# Side-chain changes in a minibinder against a DUF2268 domain-containing protein

The target was a DUF2268 domain-containing protein from Rhodobacterales.

Target sequence: MFWSRPTVSDDMAEWIAESFDWYEARFPTPDRLILPTAAFFSARKGAPQDTAAQVLADIQRHLGNQMTLALSPLGVVPAEYRHSYQSTGDVAGTFQSDGETALITYDPELLNRPISLINTLAHEVMHAQLHDVVDDFPGGIQAHELATDLSCIIAGFGVIQLQNADDLGWSGYLRQPTRAYALASFLHRRNIPLQNARPHLSARSWKLLKKAAKEQAAQA

Starting binder sequence: MSRYDRLLERLRPYMERMREVMRLRAEVFRALRRNLDRIPEEGFEASIRFKDGSGVRLRFPPGLTREQAIRRVERFFRRIREDVDEEYQD

Backbone model:
Amino acid sequence: MFWSRPTVSDDMAEWIAESFDWYEARFPTPDRLILPTAAFFSARKGAPQDTAAQVLADIQRHLGNQMTLALSPLGVVPAEYRHSYQSTGDVAGTFQSDGETALITYDPELLNRPISLINTLAHEVMHAQLHDVVDDFPGGIQAHELATDLSCIIAGFGVIQLQNADDLGWSGYLRQPTRAYALASFLHRRNIPLQNARPHLSARSWKLLKKAAKEQAAQA
Amino acid sequence: MSRYDRLLERLRPYMERMREVMRLRAEVFRALRRNLDRIPEEGFEASIRFKDGSGVRLRFPPGLTREQAIRRVERFFRRIREDVDEEYQD
Repeated sequence: MFWSRPTVSDDMAEWIAESFDWYEARFPTPDRLILPTAAFFSARKGAPQDTAAQVLADIQRHLGNQMTLALSPLGVVPAEYRHSYQSTGDVAGTFQSDGETALITYDPELLNRPISLINTLAHEVMHAQLHDVVDDFPGGIQAHELATDLSCIIAGFGVIQLQNADDLGWSGYLRQPTRAYALASFLHRRNIPLQNARPHLSARSWKLLKKAAKEQAAQA
Repeated sequence: MSRYDRLLERLRPYMERMREVMRLRAEVFRALRRNLDRIPEEGFEASIRFKDGSGVRLRFPPGLTREQAIRRVERFFRRIREDVDEEYQD
């Protein structure tokens, strides 16, 4: 008989809990689970550039983010940003700043992938939001690549992040079990029923979420 | 010195694997975008080689649309991610 392995280690659980506290001390903390539905996103098909801008505006509204953000498809990067251009390696988008205006880029192919577009733009807005304070994130600079993804979950985008990774096959640096553990923490802290996430998750991700929530209830 | 140094050091090989997989995935999608409305009559094969010298070949039968080929790649990388989720402990 196999012993059930914990969803995350004790020190990962502690890192996640401290990161929730860190984020909530610094940023607005909406109490909504953000879902890929018309209730949360007004974007319409048939208006490609307007679609990305509408998704960005909805994300900023959900985060309580008031930054002035410019938006451009990848492959059209203004010359003043080219020397400071940084990519996460491949696909989805970038964030850059010249001190007054932050520029977000995105892969235009994501216009055919609404979940991936939402996840990508949320990630880049979070990069922008954390830019000046991320050095103080729990774990410091070594945790930097994880901090943005975790902060998106803390801010209510955990279902979208899980679904995006399942849809694309691969996305970001968190394990799906780790994302599910953080999502369970989010739901518990906000008093949101687990069942609200179920319609938007794969069978595997739903199983991971239920396991994580059961483990957290037993620790309490 | 962070109280999380041990955690972050344990994650380092996992993070390196993730960067490698994402880079290879991007190369496959770039090749698909560059070449195809449809997979040609003789088929199409992409090869992926990991740092340890192991490799994998993705073979696409003829007649697939670009979208069908993309979904096949997505299923392949989903299986890899699921294996990595179970293999690494964080």

All structures and binding effects were predicted by a model, and experiments might show otherwise.

## Step 1. R33H, R78N, R81Y, E86L

With R33H, R78N, R81Y and E86L, the binder was predicted to bind far less tightly than the starting design, which remained the template. Binder positions 33 and 86 lost salt bridges to target Asp107 and Arg204, respectively. In helix 2, the shorter Asn78 lacked arginine's hydrogen bonds to the target backbone at Asp166 and Asp167. Binder Tyr81 gained packing and a hydrogen bond to target Arg179, apparently too little to compensate.

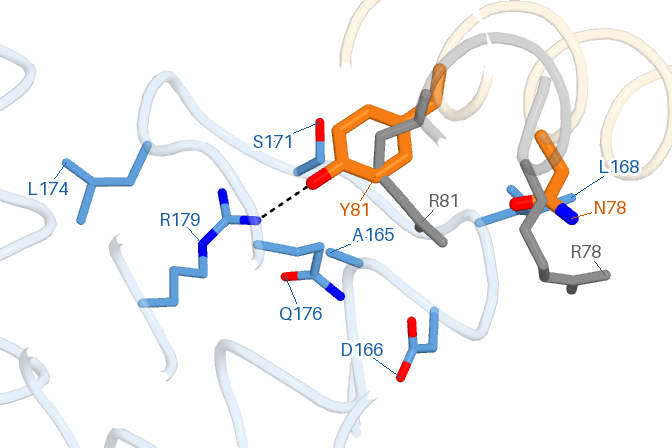
R81Y and R78N (old side chains gray, new orange) with target Asp166, Leu168, Gln176 and Arg179 (blue). Throughout, dashed lines are the polar contacts of just the one model drawn; only those that persist from model to model count as bonds in the text.

## Step 2. S2H, L7T, R19V, F77H

With S2H, L7T, R19V and F77H, predicted affinity fell sharply, and the binder could not be placed reliably. In the template's helix 1, Leu7 had rested against target Met12 and Trp15, and Arg19 had paired with target Glu145. Threonine offers less hydrophobic surface and valine has no charge, but no single change could be blamed.

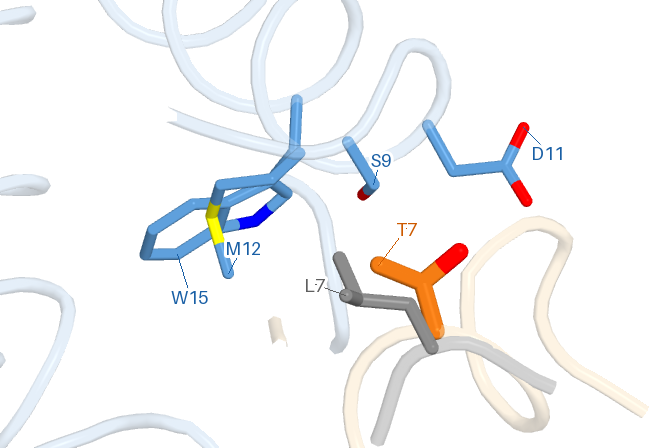
L7T with target Asp11, Met12 and Trp15.

## Step 3. R19K, R25L, E74K

By the model's reckoning, the R19K, R25L and E74K variant was a weaker binder than the template. Binder Lys19 preserved the salt bridge to target Glu145, so the other changes seemed likelier causes. Binder Leu25 could not donate a side-chain hydrogen bond to the backbone of target Leu168, and charge reversal at position 74 removed a salt bridge to target Arg113.

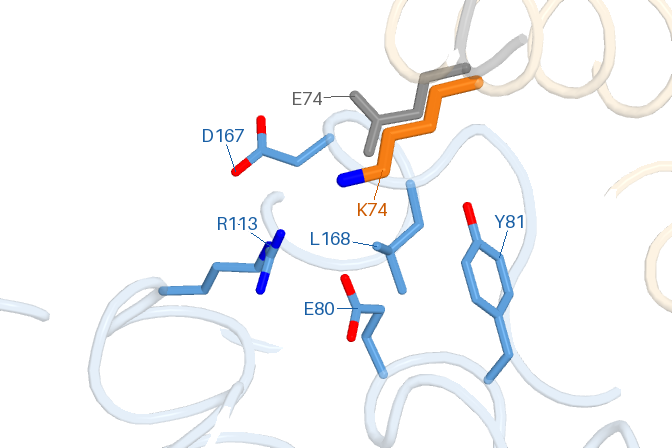
E74K with target Arg113, Asp167 and Leu168.

## Step 4. R33I, R78A, E86W, Q89Y

Our model suggested that R33I, R78A, E86W and Q89Y greatly hindered recognition of the target. No trustworthy complex emerged. The replaced side chains had all made polar contacts, involving target Asp107, Asp166, Asp167, Arg204 and Arg5. Aliphatic and aromatic residues probably substituted poorly along this charged surface.

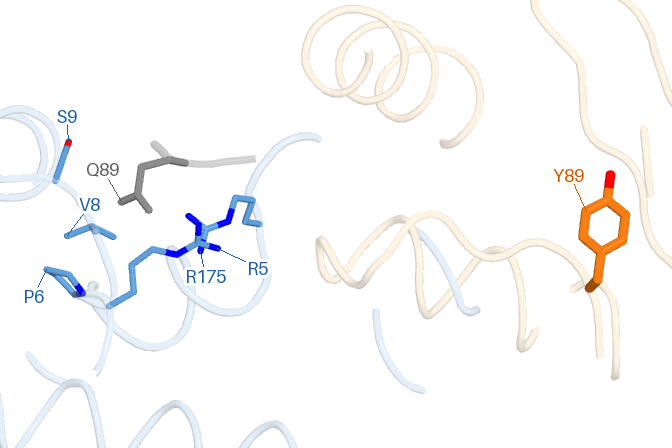
Q89Y, laid onto the template's pose, with target Arg5, Val8 and Arg175.

## Step 5. L7Q, R66Q, I70L, E87L

With L7Q, R66Q, I70L and E87L, the modelled binder appeared to bind less tightly. Its polar Gln7 still touched target Asp11 and Met12 but no longer met the Trp15 ring, while its neutral Gln66 lost the salt bridge to target Glu109. Either loss could have mattered. Neither new leucine engaged the target consistently.

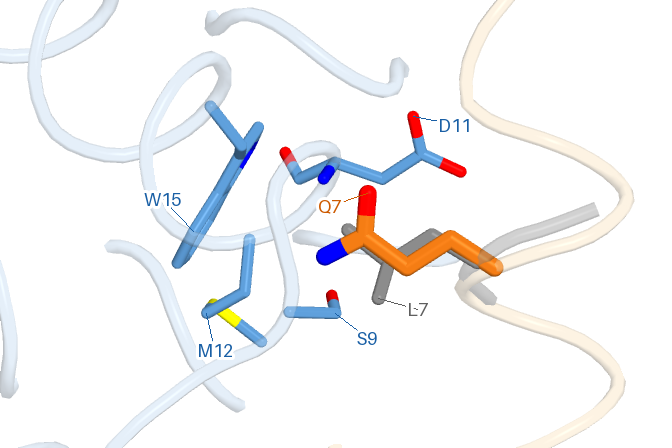
L7Q with target Asp11, Met12 and Trp15.

## Step 6. L8F, M18A, R25Q, Q89R

With L8F, M18A, R25Q and Q89R, computed affinity stayed about where it was, and the template was kept. Binder Phe8 reached target Trp15, and the small Ala18 still lay against target Trp170 and Tyr173. At binder position 25, glutamine bonded to the backbone of target Trp170 instead of Leu168. These contacts may have offset placing binder Arg89 near the similarly charged target Arg5.

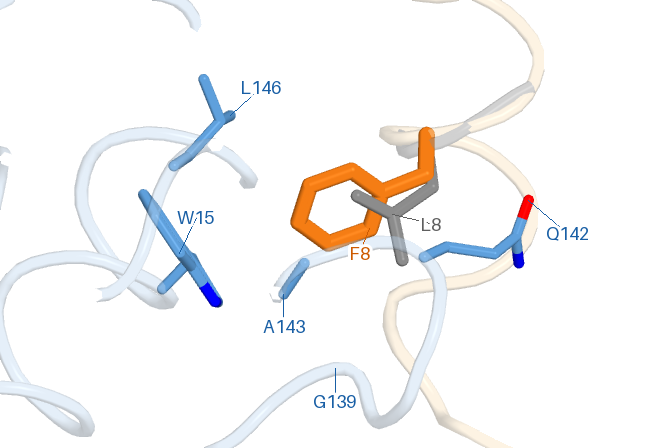
L8F with target Trp15, Gln142 and Ala143.

## Step 7. R78Q, D85I, Q89I

The model rated the R78Q, D85I and Q89I variant a much weaker binder than the template. Binder Asp85 had tied helix 2 to target Arg175, Gln176 and Arg204 through hydrogen bonds and a salt bridge, whereas isoleucine made no lasting contact. Binder Gln78 also lost the bonds to the target backbone. Together, these losses probably loosened the helix's hold.

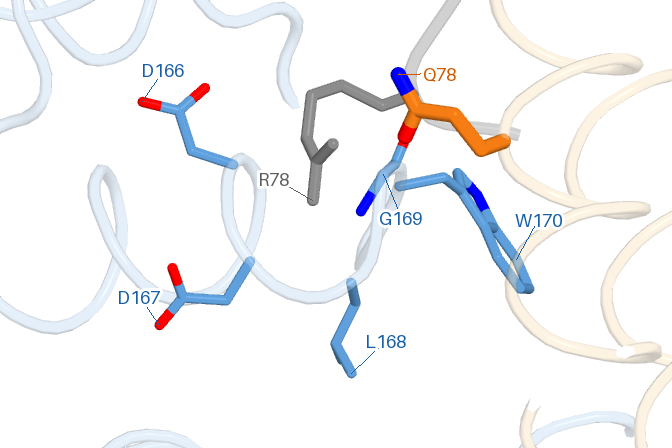
R78Q with target Asp166, Asp167 and Gly169.

## Step 8. Y14L, E74Y, Q89R

Our model suggested that Y14L, E74Y and Q89R had little net effect on recognition, so the template stood. Binder Leu14 gave up hydrogen bonds to the target backbone but still touched target Arg175. Binder Tyr74 replaced the salt bridge to target Arg113 with a hydrogen bond and packing. Added packing by binder Leu11 and Met18 may have helped balance the losses.

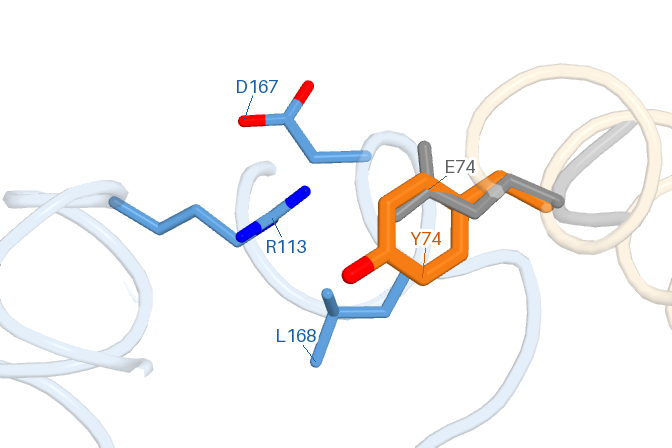
E74Y with target Arg113, Asp167 and Leu168.

## Step 9. Y4E, F77A, D90E

With Y4E, F77A and D90E, the binder was predicted to bind much less tightly, and its position became uncertain. Binder Tyr4, in the N-terminal loop, had nestled against target Glu14, Trp15, Glu18 and Pro138. Glutamate would remove that ring and bring negative charge to an acidic patch. Lengthening binder Asp90 may also have disturbed its bonds to target Arg175 and Thr178.

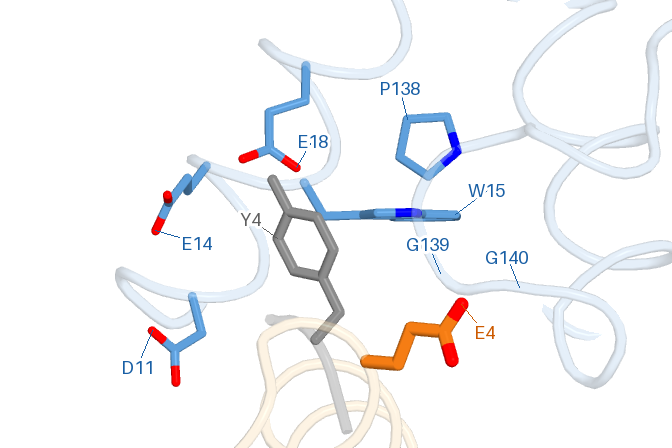
Y4E with target Glu14, Trp15, Glu18 and Pro138.

## Step 10. S2A, L8Y, M15Q, F77N

With S2A, L8Y, M15Q and F77N, expected affinity dropped steeply, leaving no dependable structure to explain why. Binder Leu8 had sat against target Gly139, Gln142 and Ala143. Since phenylalanine had been tolerated there, tyrosine's hydroxyl was one possible problem. Binder Phe77 had only grazed the target, but might have supported the binder's fold.

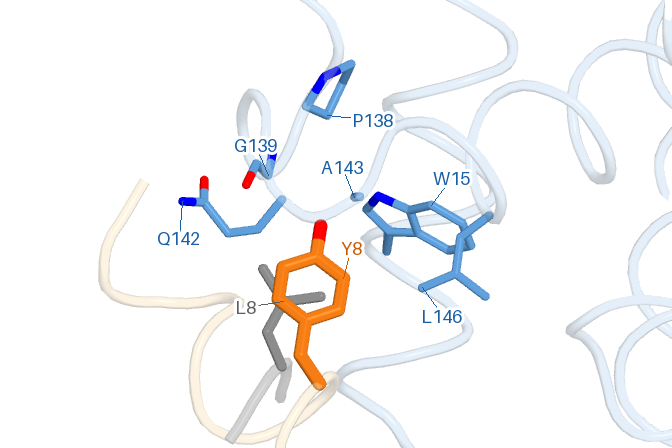
L8Y with target Trp15, Gly139, Gln142 and Ala143.

## Step 11. M15R, A26L, F77A, I80N

By the model's reckoning, the M15R, A26L, F77A and I80N variant bound far more weakly than the template, with no well-defined arrangement. Binder Met15 had contacted target Leu146 and Tyr173, and binder Ile80 had leaned on target Trp170. Charged or polar replacements may have suited these hydrophobic neighbours poorly, although Phe77 was again removed from the binder too.

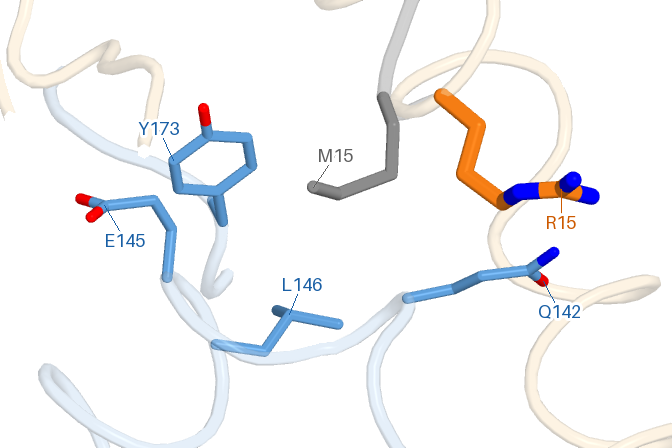
M15R with target Glu145, Leu146 and Tyr173.

## Step 12. M15Y, R19K, R81Y, D85P

Our model suggested that M15Y, R19K, R81Y and D85P severely impaired recognition. It gave no credible binding geometry. Binder Pro85 was a plausible cause, because proline tends to disrupt helices and could not reproduce aspartate's salt bridge to target Arg204. The bulky new tyrosines may also have contributed.

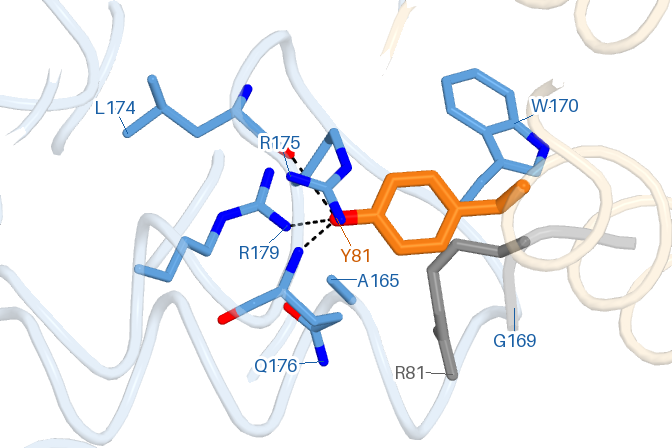
R81Y with target Trp170, Gln176 and Arg179.

## Step 13. L36A, E41T, E74Y

With L36A, E41T and E74Y, the modelled binder appeared to bind more tightly, and it became the template. Binder Tyr74 lay against target Leu168, a suitable partner for a ring, while binder Glu67 took over the salt bridge to target Arg113. Binder Arg25 gained a bond to the backbone of target Trp170. Positions 36 and 41 stayed off the interface, and E74Y had brought no net gain alongside other changes in step 8, so the contacts did not fully explain the improvement.

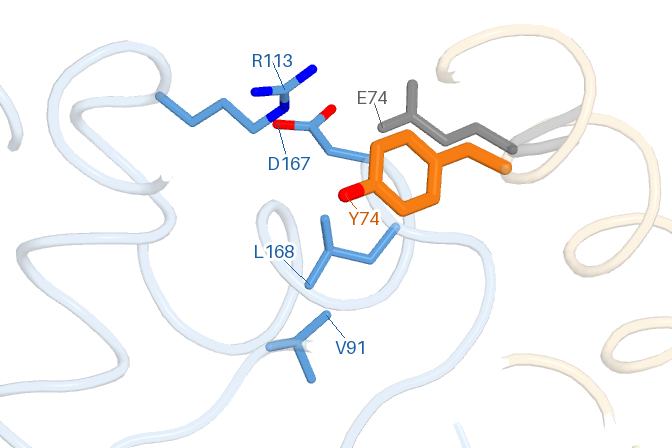
E74Y with target Val91, Arg113 and Leu168.

## Step 14. Y4E, F29N, R66F, Y74Q

With Y4E, F29N, R66F and Y74Q, predicted affinity fell far below that of the new template. Binder Glu4 lost most of tyrosine's packing and sat near target Glu18, suggesting repulsion. In helix 2, Phe66 could not form the salt bridge to target Glu109, and Gln74 only brushed target Leu168.

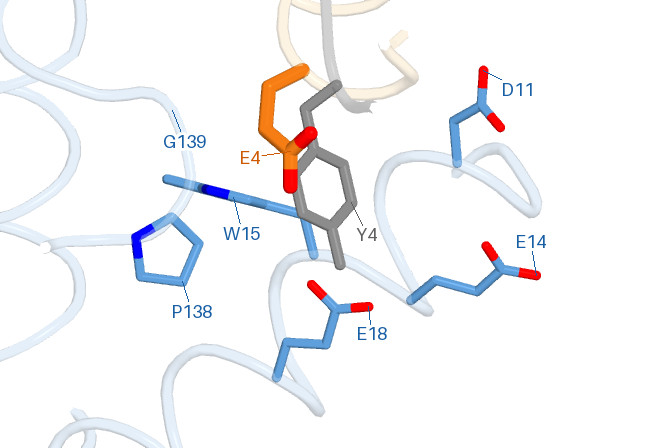
Y4E with target Asp11, Glu14, Trp15 and Glu18.

## Step 15. M15Q, M18A, V21A, Q89P

The model rated the M15Q, M18A, V21A and Q89P variant a stronger binder than the template, which it replaced. Binder Gln15, Ala18 and Ala21 maintained contact with the target loop carrying Trp170 and Tyr173, and binder Pro89 still touched target Arg5. Binder Tyr14 gained a hydrogen bond to target Trp170 and regained packing against Tyr173. Smaller side chains on helix 1 may have accommodated these rings better, though no change was tested alone.

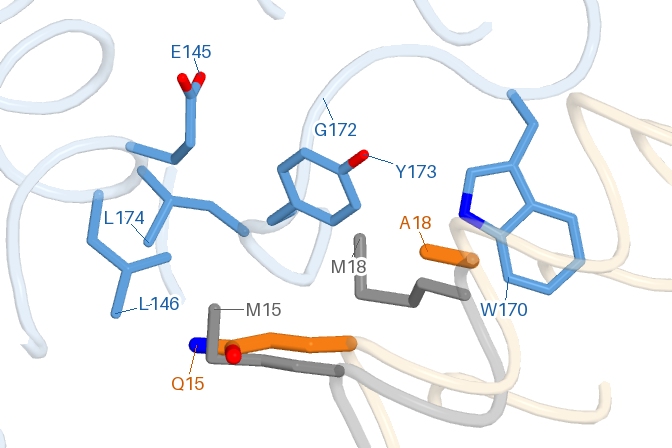
M18A and M15Q with target Leu146, Trp170 and Tyr173.

## Step 16. L8V, R10E, Y14A, R17A

Our model suggested that L8V, R10E, Y14A and R17A strongly hindered recognition relative to the updated template. Binder Glu10 put a like charge beside target Asp11, where arginine had formed a salt bridge. Binder Ala14 no longer reached target Trp170, Tyr173 or Leu174, and the binder's shorter Val8 scarcely met the target. Repulsion and lost packing probably acted together.

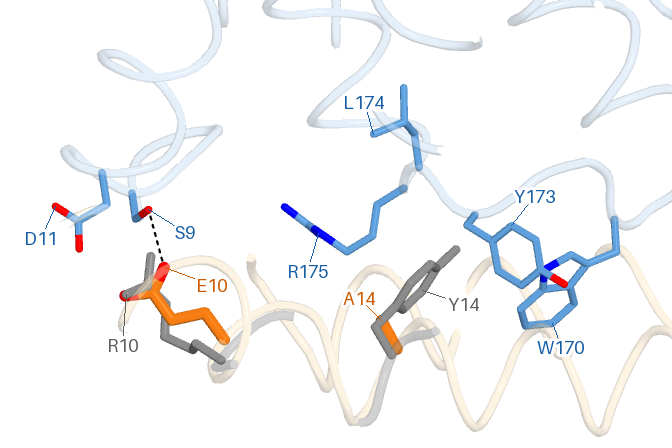
Y14A and R10E with target Asp11, Trp170, Tyr173 and Arg175.

## Step 17. R3N, D5K, R81I

With R3N, D5K and R81I, the binder was predicted to bind less tightly. Its Asn3 lost the salt bridges to target Glu14 and Glu18. Its Ile81 still touched target Trp170 but lacked arginine's bonds to target Asp166 and the Gly169 backbone. These acidic regions seemed to prefer positively charged partners.

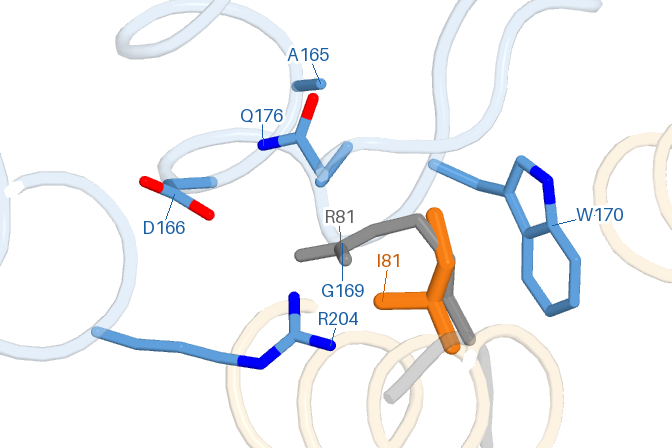
R81I with target Asp166, Gly169 and Trp170.

## Step 18. R25L, R78L, D90A

With R25L, R78L and D90A, computed affinity fell greatly, and the binder shifted on the target. The leucines could not replace the arginines' hydrogen bonds to the target backbone at Asp166, Leu168 and Trp170. Binder Ala90 lost the C-terminal bonds to target Ser9, Arg175 and Thr178. These polar contacts had probably helped hold the binder in position.

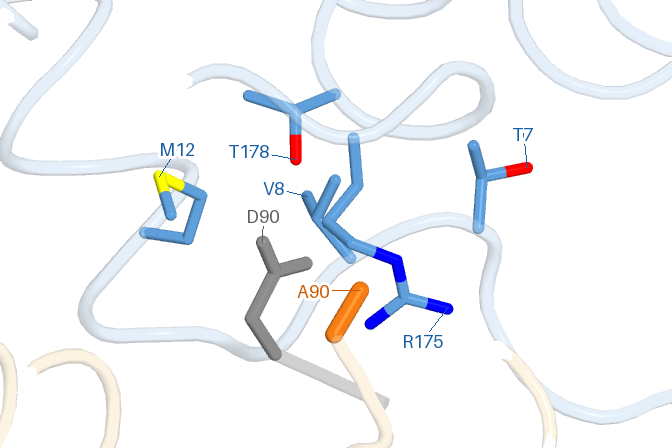
D90A with target Met12, Arg175 and Thr178.

## Final design and target preferences

The best predicted design came from step 15 and carried M15Q, M18A, V21A, L36A, E41T, E74Y and Q89P.

Final binder sequence: MSRYDRLLERLRPYQERAREAMRLRAEVFRALRRNADRIPTEGFEASIRFKDGSGVRLRFPPGLTREQAIRRVYRFFRRIREDVDEEYPD

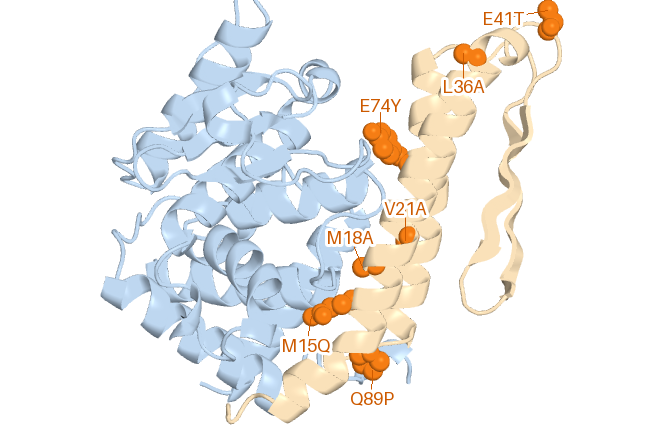
The whole final complex, with the target pale blue, the binder pale orange and side chains differing from the start as orange spheres.

Because changes came in groups, preferences at individual positions were inferences. Near the binder's N-terminus, the predictions favored aromatic Tyr4 and sizeable hydrophobic residues at positions 7 and 8, around target Met12, Trp15 and Ala143. Binder Arg3 and Arg10 matched the neighbouring acids. Against target Trp170 and Tyr173, the favored binder combination was a large residue at 14, glutamine at 15 and alanines at 18 and 21.

Elsewhere on the binder, the predictions favored a hydrogen-bond donor at 25, arginines at 66, 78 and 81, tyrosine at 74, and aspartates at 85 and 90 near target Arg175. They argued against acids at binder positions 4 and 10, and against replacing the polar anchors at 25, 78, 85 and 90 with nonpolar residues. Binder Phe77 also seemed worth keeping despite its slight target contact, since no variant lacking it could be placed reliably.